# Side-Chain Replacements in a Nanobody Modelled Against a Vibrio Tetratricopeptide Repeat Protein

The site examined here poses a mixed chemical problem. Greasy and aromatic side chains lie on a helical surface among hydroxyl, amide and charged groups, so a binder has to fill nonpolar patches without stranding polar groups nearby. The target is a tetratricopeptide repeat protein from Vibrio, possibly one domain of it; such repeats are built from pairs of packed helices. The binder is a nanobody, numbered sequentially along the chain shown. Structures and effects alike are computed, not measured: each effect comes from comparing a prediction model's scores for the interface.

Target sequence: MKRALSNKHQFWALHVVATSKQYIGDYDEATSVFIQSQAFATELYLSFSYQHLGKLYVEQGRLKEAESLFNTALNIRKKYDKPLLKASTLKALEGLNALREHGTRSADEP

Starting nanobody: EVQLVESGGGLVQAGGSLRLSCVASGITISGSQMAWYRQPPGNERDWVATIFSDTKVYADSVKGRFTVSRDNAKNTLYLQMNSLEPEDTATYYCWDQRNMIWGQGTLVTVSS

In silico complex, binder last:
Amino acid sequence: MKRALSNKHQFWALHVVATSKQYIGDYDEATSVFIQSQAFATELYLSFSYQHLGKLYVEQGRLKEAESLFNTALNIRKKYDKPLLKASTLKALEGLNALREHGTRSADEP
Amino acid sequence: EVQLVESGGGLVQAGGSLRLSCVASGITISGSQMAWYRQPPGNERDWVATIFSDTKVYADSVKGRFTVSRDNAKNTLYLQMNSLEPEDTATYYCWDQRNMIWGQGTLVTVSS
């Protein structure tokens, strides 16, 4: 191979593929590709994967899994002192909590 | 106290099999994204496999040879490694996403 893609490029390429799968409702493949992208991620880039996986799980009504992923993304974004990214994750957690309060709480549980 | 403890590593000939275990204490693994990584001697830590909910994902280099699984009742993550190759020689670590913690590692040596 004449030139290998950098880890940064590989992460974002897979991340875009995963978001495309999510958009068309292929949740299993989207999950798989988000997880695969983590192999190319710095710790900060992991926070993007965890937040998008969290959103994917919210779309499926898996709110406990989503909360776990958002909390990890938030902890990373705090560690790296990224206020705009931190605010984005806090907004995602607010949205998740609103879903629980407005009658989606039973969707978390069997 | 929260910790992950790997075991099951050892010396094995190429073509052989090993099963690694990662026992978690002080946390439950059932709601976490759990993963195996490996660090070959003198190299960076490489991703091997991840299990999250009902999804299992593998690095291309181990697909078809390695299987990740977990037993929630025993709070244990497993890695079944078949058809081992010398390139699989590494220290294997488990990772827990929820708490962002690593185990201590278990050494796997595959001789030709």

In the starting model, the nanobody's second binding loop (CDR2) supplies Thr50 against target Ile35, Phe52 against target Tyr57, Glu65 and Leu69, Thr55 against target Thr31, and Val57 against target Ser32, Ile35 and Gln36. From CDR1, Gln33 hydrogen-bonds to target Gln38. From CDR3, Gln97 touches target Tyr50 and Leu69 and hydrogen-bonds to Ser68 and Thr72, while Met100 rests on target Thr72 and Ile76. This design is the first baseline; a mutant replaces it only by coming out ahead.

1. The first mutant combines Phe52 to Trp with Val57 to Tyr, both in CDR2. It scores far below the baseline, which stays. Phe52 and Val57 cover neighbouring parts of the target, but the model gives neither new side chain a reliable position. Both replacements add bulk, which may be hard to fit here; the pair does not show which one does the harm.

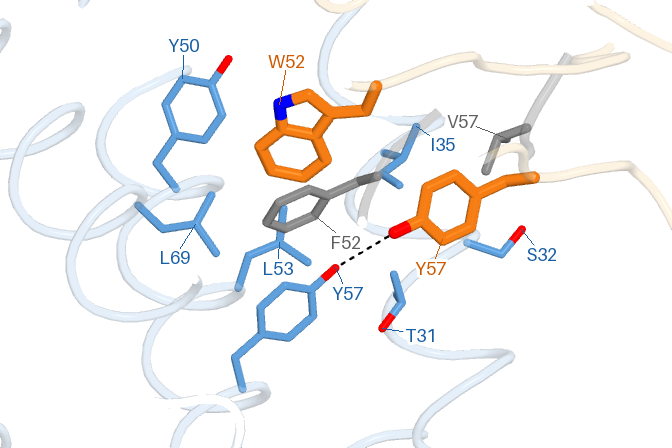
Close-up of Phe52 to Trp and Val57 to Tyr, old side chains gray and new ones orange, with target residues including Ile35, Tyr57 and Leu69 in blue. In every panel, a dashed line is a polar contact in that particular model; some don't hold up in repeat predictions, and the text doesn't count them.

2. The next mutant carries a single replacement, Phe52 to Leu. It comes out ahead in the prediction and becomes the baseline. Phe52 lies against target Tyr57, Glu65 and Leu69; Leu52 keeps Tyr57 and turns to Ile35 and Leu53. A smaller, fully aliphatic side chain probably suits this greasier set of neighbours.

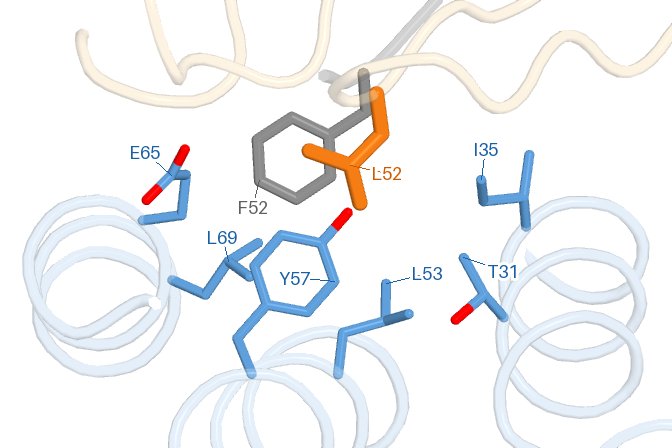
Close-up of Phe52 to Leu, with target residues including Ile35, Leu53 and Tyr57.

3. Gly31 to Leu, in CDR1, is paired with Ser53 to Asn, in CDR2. The pair is predicted to be neutral, and the baseline stays. Leu31 gains contact with target Glu65, and its backbone hydrogen-bonds to Ser68. Asn53 keeps the hydrogen bond to target Arg62 but loses Ser53's contacts with Tyr57. These gains and losses may roughly cancel.

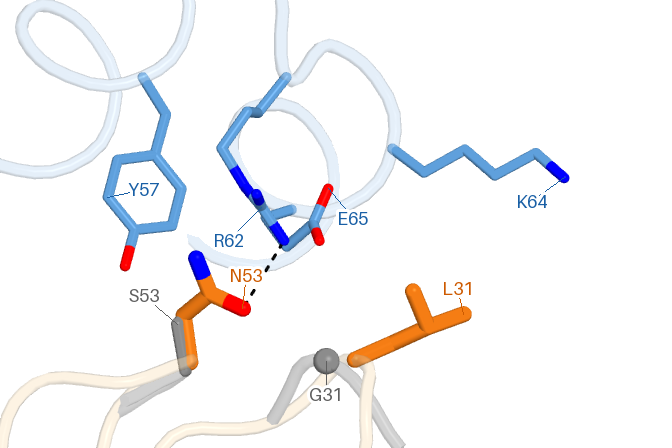
Close-up of Ser53 to Asn and Gly31 to Leu, with target residues including Tyr57, Arg62 and Glu65.

4. Gln33 to Met in CDR1 and Gln97 to Phe in CDR3 are made together. This mutant is expected to be a much weaker binder, so the baseline stays. In the baseline Gln33 hydrogen-bonds to target Gln38, and Gln97 to Ser68 and Thr72; neither new side chain is placed with any certainty. Met and Phe cannot replace the amide hydrogen bonds, a likely cost among these polar neighbours, though the two effects are not separated.

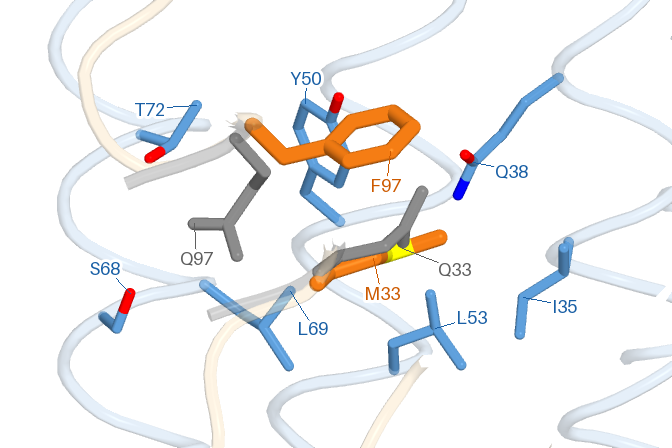
Close-up of Gln97 to Phe and Gln33 to Met, laid onto the earlier design's pose, with target residues including Gln38, Ser68 and Thr72.

5. Ser53 to Ala is combined with Trp95 to Tyr, at the start of CDR3. Together they are predicted to be strongly deleterious, and the baseline stays. Ala53 loses the hydrogen bonds to target Tyr57 and Arg62, as expected of a side chain without a polar group. Trp95 only grazes target Tyr50, and Tyr95 holds no lasting contact. Elsewhere, Gln97 gains a hydrogen bond to Tyr50 but loses its bonds to Ser68 and its contact with Leu69. The source of the drop remains unresolved.

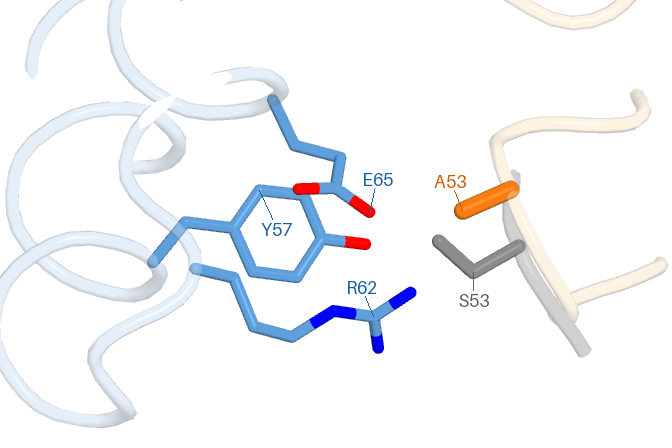
Close-up of Ser53 to Ala, with target residues Tyr57, Arg62 and Glu65.

6. Val57 to Ala stands alone in this mutant. It is predicted to weaken binding, and the baseline is unchanged. Val57 touches target Ser32, Ile35 and Gln36, whereas Ala57 reaches only Ile35; Met100 also loses its contact with Glu43. The shorter side chain probably leaves part of this surface uncovered.

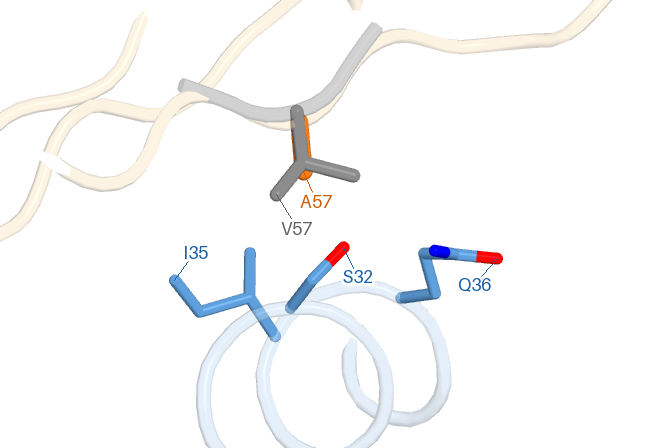
Close-up of Val57 to Ala, with target residues Ser32, Ile35 and Gln36.

7. Gly31 to Leu returns, now with Thr50 to Trp in CDR2. The mutant falls far behind in the prediction, leaving the baseline in place. Thr50 is a small residue resting on target Ile35, and the model settles on no position for Trp50 or Leu31. Trp is much larger than Thr and may not fit, but the pairing leaves this unproven.

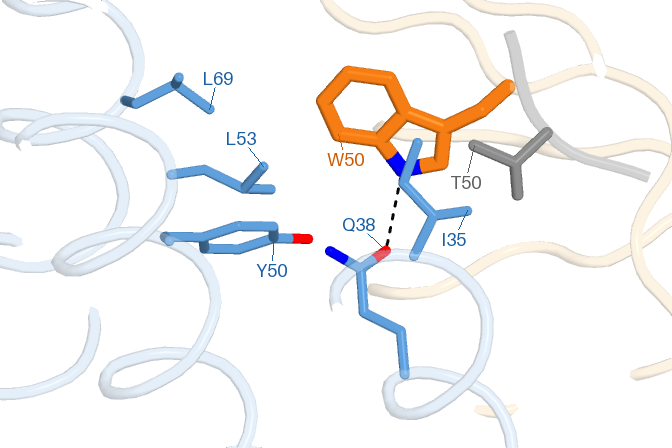
Close-up of Thr50 to Trp, with target residues including Ile35, Tyr50 and Leu69.

8. Val57 to Ser is tested by itself. It scores far below the baseline, which stays. The contacts of Val57 with target Ser32, Ile35 and Gln36 are not confidently replaced. Ser is both smaller and more polar than Val, a likely poor match for Ile35.

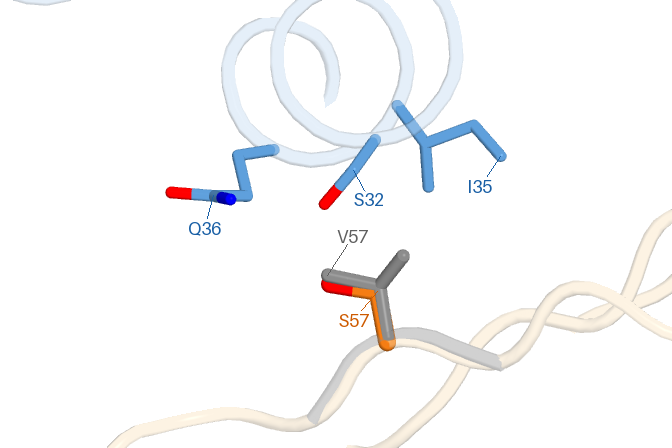
Close-up of Val57 to Ser, laid onto the earlier design's pose, with target residues Ser32, Ile35 and Gln36.

9. Thr50 to Tyr in CDR2 accompanies Gln97 to Lys in CDR3. A much weaker binder is expected, and the baseline holds. Neither Tyr50 beside target Ile35 nor Lys97 near Ser68 and Thr72 receives a dependable placement. Tyr adds bulk and Lys trades an amide for a charge; either change could be costly, and the pair cannot tell them apart.

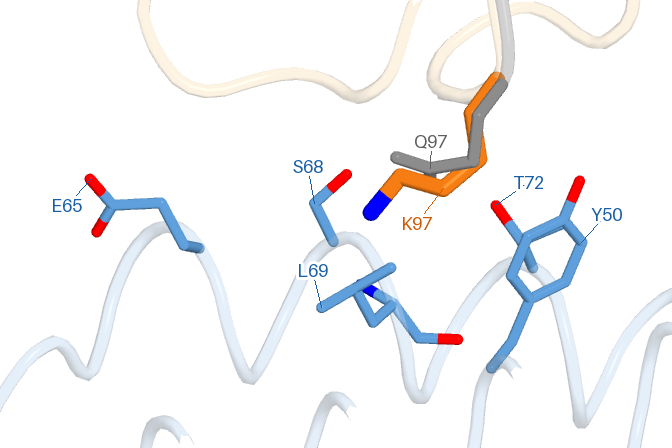
Close-up of Gln97 to Lys, laid onto the earlier design's pose, with target residues including Tyr50, Ser68 and Thr72.

10. Val57 to Met is another single replacement. It is predicted to be strongly deleterious, so the baseline stays. Met is nonpolar like Val, yet the model finds it no secure place beside target Ser32, Ile35 and Gln36. Its longer, unbranched shape may be the difficulty, since greasiness is retained.

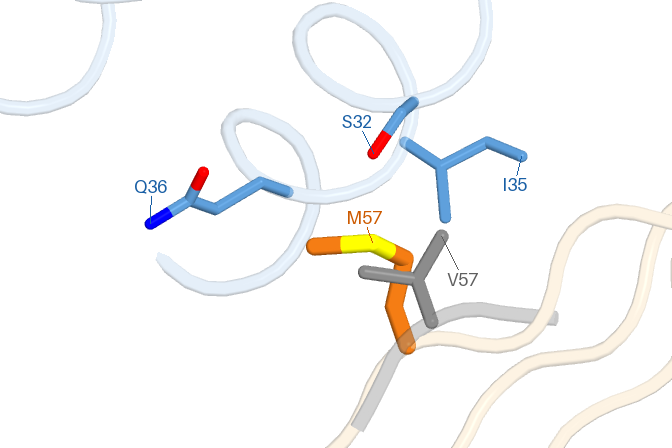
Close-up of Val57 to Met, with target residues Ser32, Ile35 and Gln36.

11. Two CDR2 neighbours change together: Leu52 to Lys and Ser53 to Asp. The mutant comes out far behind in the prediction, and the baseline remains. Leu52 sits against target Ile35, Leu53 and Tyr57, while Ser53 bonds to Tyr57 and Arg62; both new positions are uncertain. A charged Lys is probably unwelcome among the greasy residues. Asp could in principle attract Arg62, but no such contact is reliably modelled.

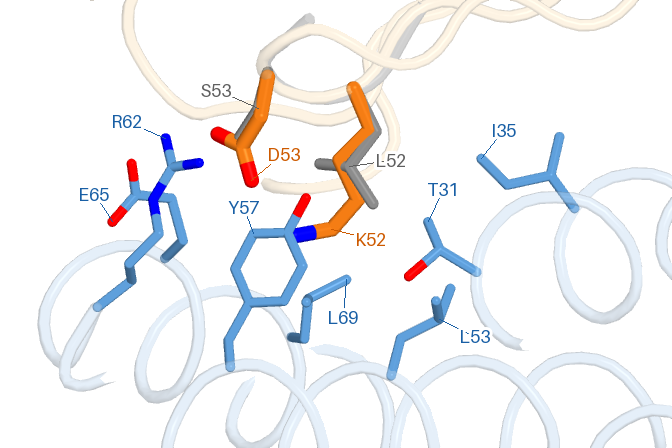
Close-up of Leu52 to Lys and Ser53 to Asp, laid onto the earlier design's pose, with target residues including Ile35, Tyr57 and Arg62.

12. Thr55 to Ser in CDR2 is joined by Trp95 to Lys in CDR3. The pair is predicted to be neutral, and the baseline is kept. Ser55 makes only marginal contact around target Thr31, and Lys95 makes none that lasts. Trp47 gains contact with Gln36, while Leu52 loses Tyr57 and Gln97 loses both Tyr50 and its bond to the backbone of Ser68. These shifts do not clearly explain the even result.

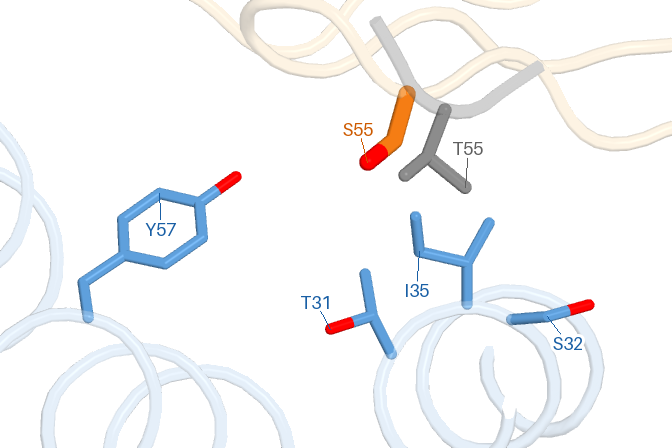
Close-up of Thr55 to Ser, with target residues Thr31, Ser32, Ile35 and Tyr57.

13. Gln97 to Ala and Met100 to Val both shorten CDR3 side chains. The mutant is expected to be a far weaker binder; the baseline stays. Gln97 bonds to target Ser68 and Thr72, and Met100 lies against Glu43, Thr72 and Ile76, but the shorter replacements have no trustworthy placement. Lost reach and lost hydrogen bonding are plausible causes, without a way to divide them.

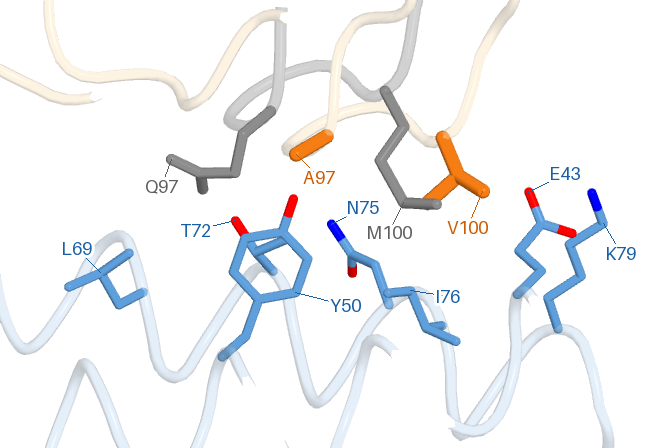
Close-up of Gln97 to Ala and Met100 to Val, with target residues including Glu43, Tyr50 and Thr72.

14. Gln97 to Glu is made with its neighbour Arg98 to Gln. This pair scores far below the baseline, which is retained. In the baseline both residues hydrogen-bond to target Ser68; neither replacement is confidently positioned. Glu is close to Gln in size, so its negative charge may be what disfavours it, though the loss of Arg98 could matter as well.

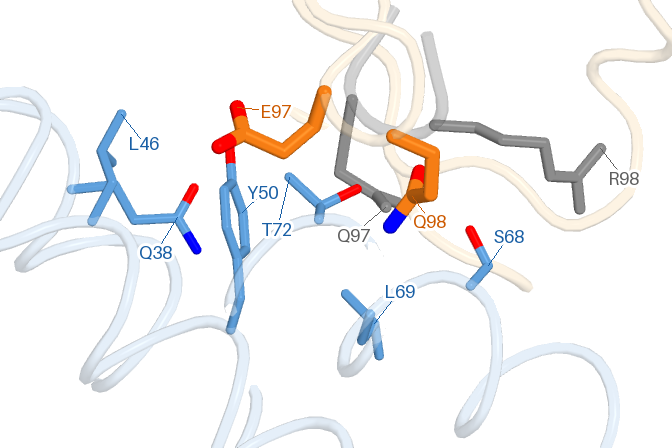
Close-up of Gln97 to Glu and Arg98 to Gln, laid onto the earlier design's pose, with target residues including Tyr50, Ser68 and Thr72.

15. Ser53 to Phe in CDR2 is combined with Arg98 to Met in CDR3. The mutant is predicted to strengthen binding and becomes the baseline. Phe53 gives up Ser53's hydrogen bonds but covers target Tyr57, Glu65 and Leu69; Met98 exchanges a bond to Ser68 for contact with Tyr50 and Thr72. Gln33 also gains a hydrogen bond to Tyr50, while Trp47 loses Ala39. Broader nonpolar contact probably helps, with the credit shared between the two.

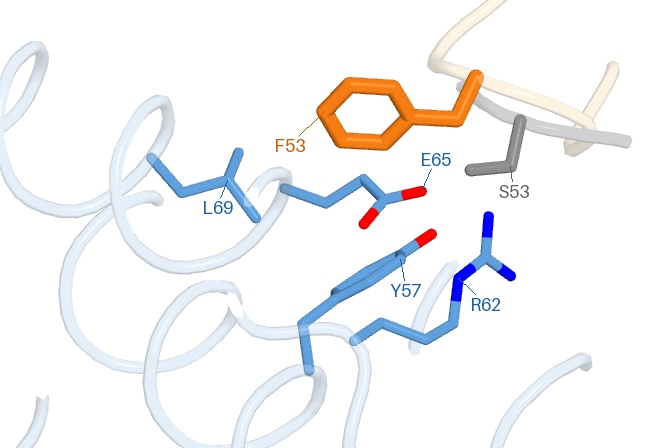
Close-up of Ser53 to Phe, with target residues Tyr57, Arg62, Glu65 and Leu69.

16. Asp54 to Arg and Thr55 to Val are adjacent replacements in CDR2. Together they come out ahead in the prediction and form the new baseline. Asp54's salt bridge with target Arg62 gives way to one between Arg54 and Asp28, though Arg54 also lies near the like-charged Arg62. Val55 touches Asp28, Thr31 and Ser32, where Thr55 touches Thr31 and Ile35. The attraction to Asp28 may contribute, but the pair does not isolate it.

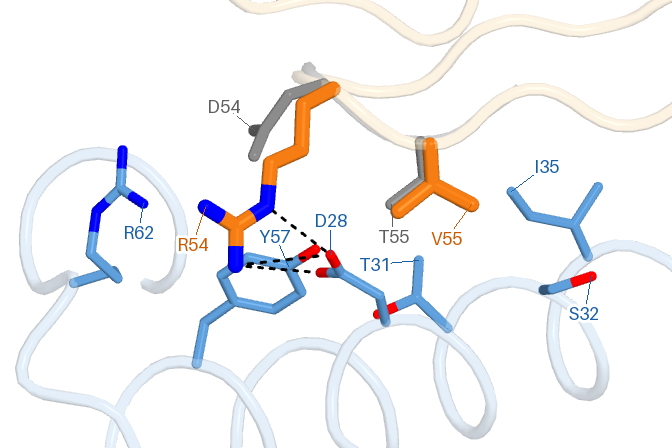
Close-up of Thr55 to Val and Asp54 to Arg, with target residues including Asp28, Thr31 and Arg62.

17. Leu52 to Tyr is made alone. It is predicted to be strongly deleterious, and the baseline stays. Leu52 now rests on target Ile35 and Leu69, and the model offers no convincing position for Tyr52. The larger, partly polar ring probably suits this greasy spot less well than Leu.

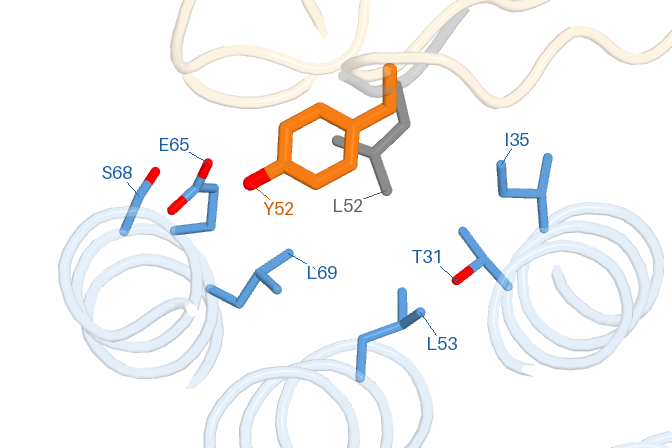
Close-up of Leu52 to Tyr, laid onto the earlier design's pose, with target residues including Ile35, Leu53 and Leu69.

18. Phe53 to Asn is paired with Met98 to Gln. The mutant is expected to be a weaker binder, so the baseline stands. Asn53 gains a hydrogen bond to target Arg62 but loses Phe53's contacts with Tyr57, Glu65 and Leu69; Gln98 has only slight contact with Ser68 and Thr72. Gln33 loses its bond to Tyr50, although Gln97 regains one to the backbone of Ser68. The lost nonpolar contact probably outweighs the added polar contact.

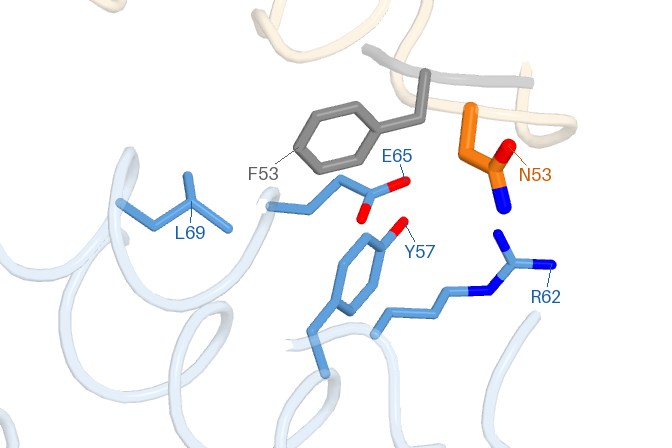
Close-up of Phe53 to Asn, with target residues Tyr57, Arg62, Glu65 and Leu69.

The best design overall is the baseline formed by Asp54 to Arg and Thr55 to Val, which also carries Leu52, Phe53 and Met98. It scores far above the starting nanobody, and its interface is modelled with confidence.

Final nanobody: EVQLVESGGGLVQAGGSLRLSCVASGITISGSQMAWYRQPPGNERDWVATILFRVKVYADSVKGRFTVSRDNAKNTLYLQMNSLEPEDTATYYCWDQMNMIWGQGTLVTVSS

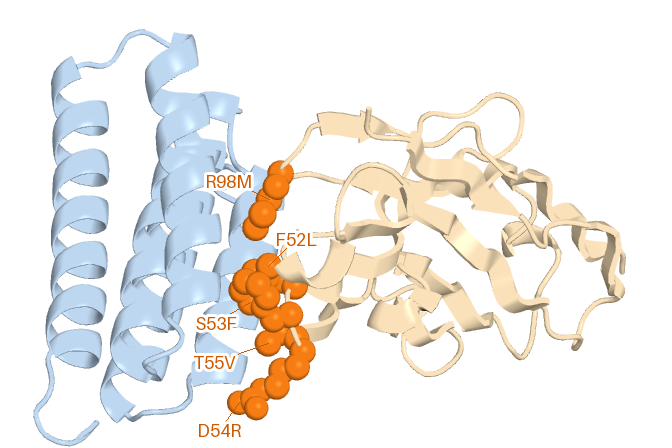
The whole final complex, target pale blue and nanobody pale orange, with side chains that differ from the start shown as orange spheres.

What this target wants from a binder, as far as the predictions go, is a closely fitted CDR2 backed by polar contacts from CDR1 and CDR3. Position 52 favors Leu against target Ile35 and Leu69; Phe is less favored, Tyr fares badly alone, and Trp and Lys fail in pairs. Position 57 has the clearest preference: Val outperforms Ala, Ser and Met in single replacements, so both its size and its nonpolar character appear to matter.

Position 53 favors a broad aromatic such as Phe over target Tyr57, Glu65 and Leu69, and position 98 favors nonpolar Met near Tyr50 and Thr72, but these two are supported only together. The same caution applies to Arg54 beside Asp28 and Val55 beside Thr31. At position 50, keeping small Thr against Ile35 is the safer choice, since both mutants with large aromatics there fail, each alongside another change.

Gln97 is best kept: Phe, Lys, Ala and Glu all appear in strongly disfavored pairs. Gln33, which bonds to target Gln38 and Tyr50, and Met100, beside Glu43, also merit keeping, on thinner evidence. The predictions therefore favor avoiding charge at position 52, extra bulk at 50, any tested substitute at 57, and loss of the neutral amide at 97.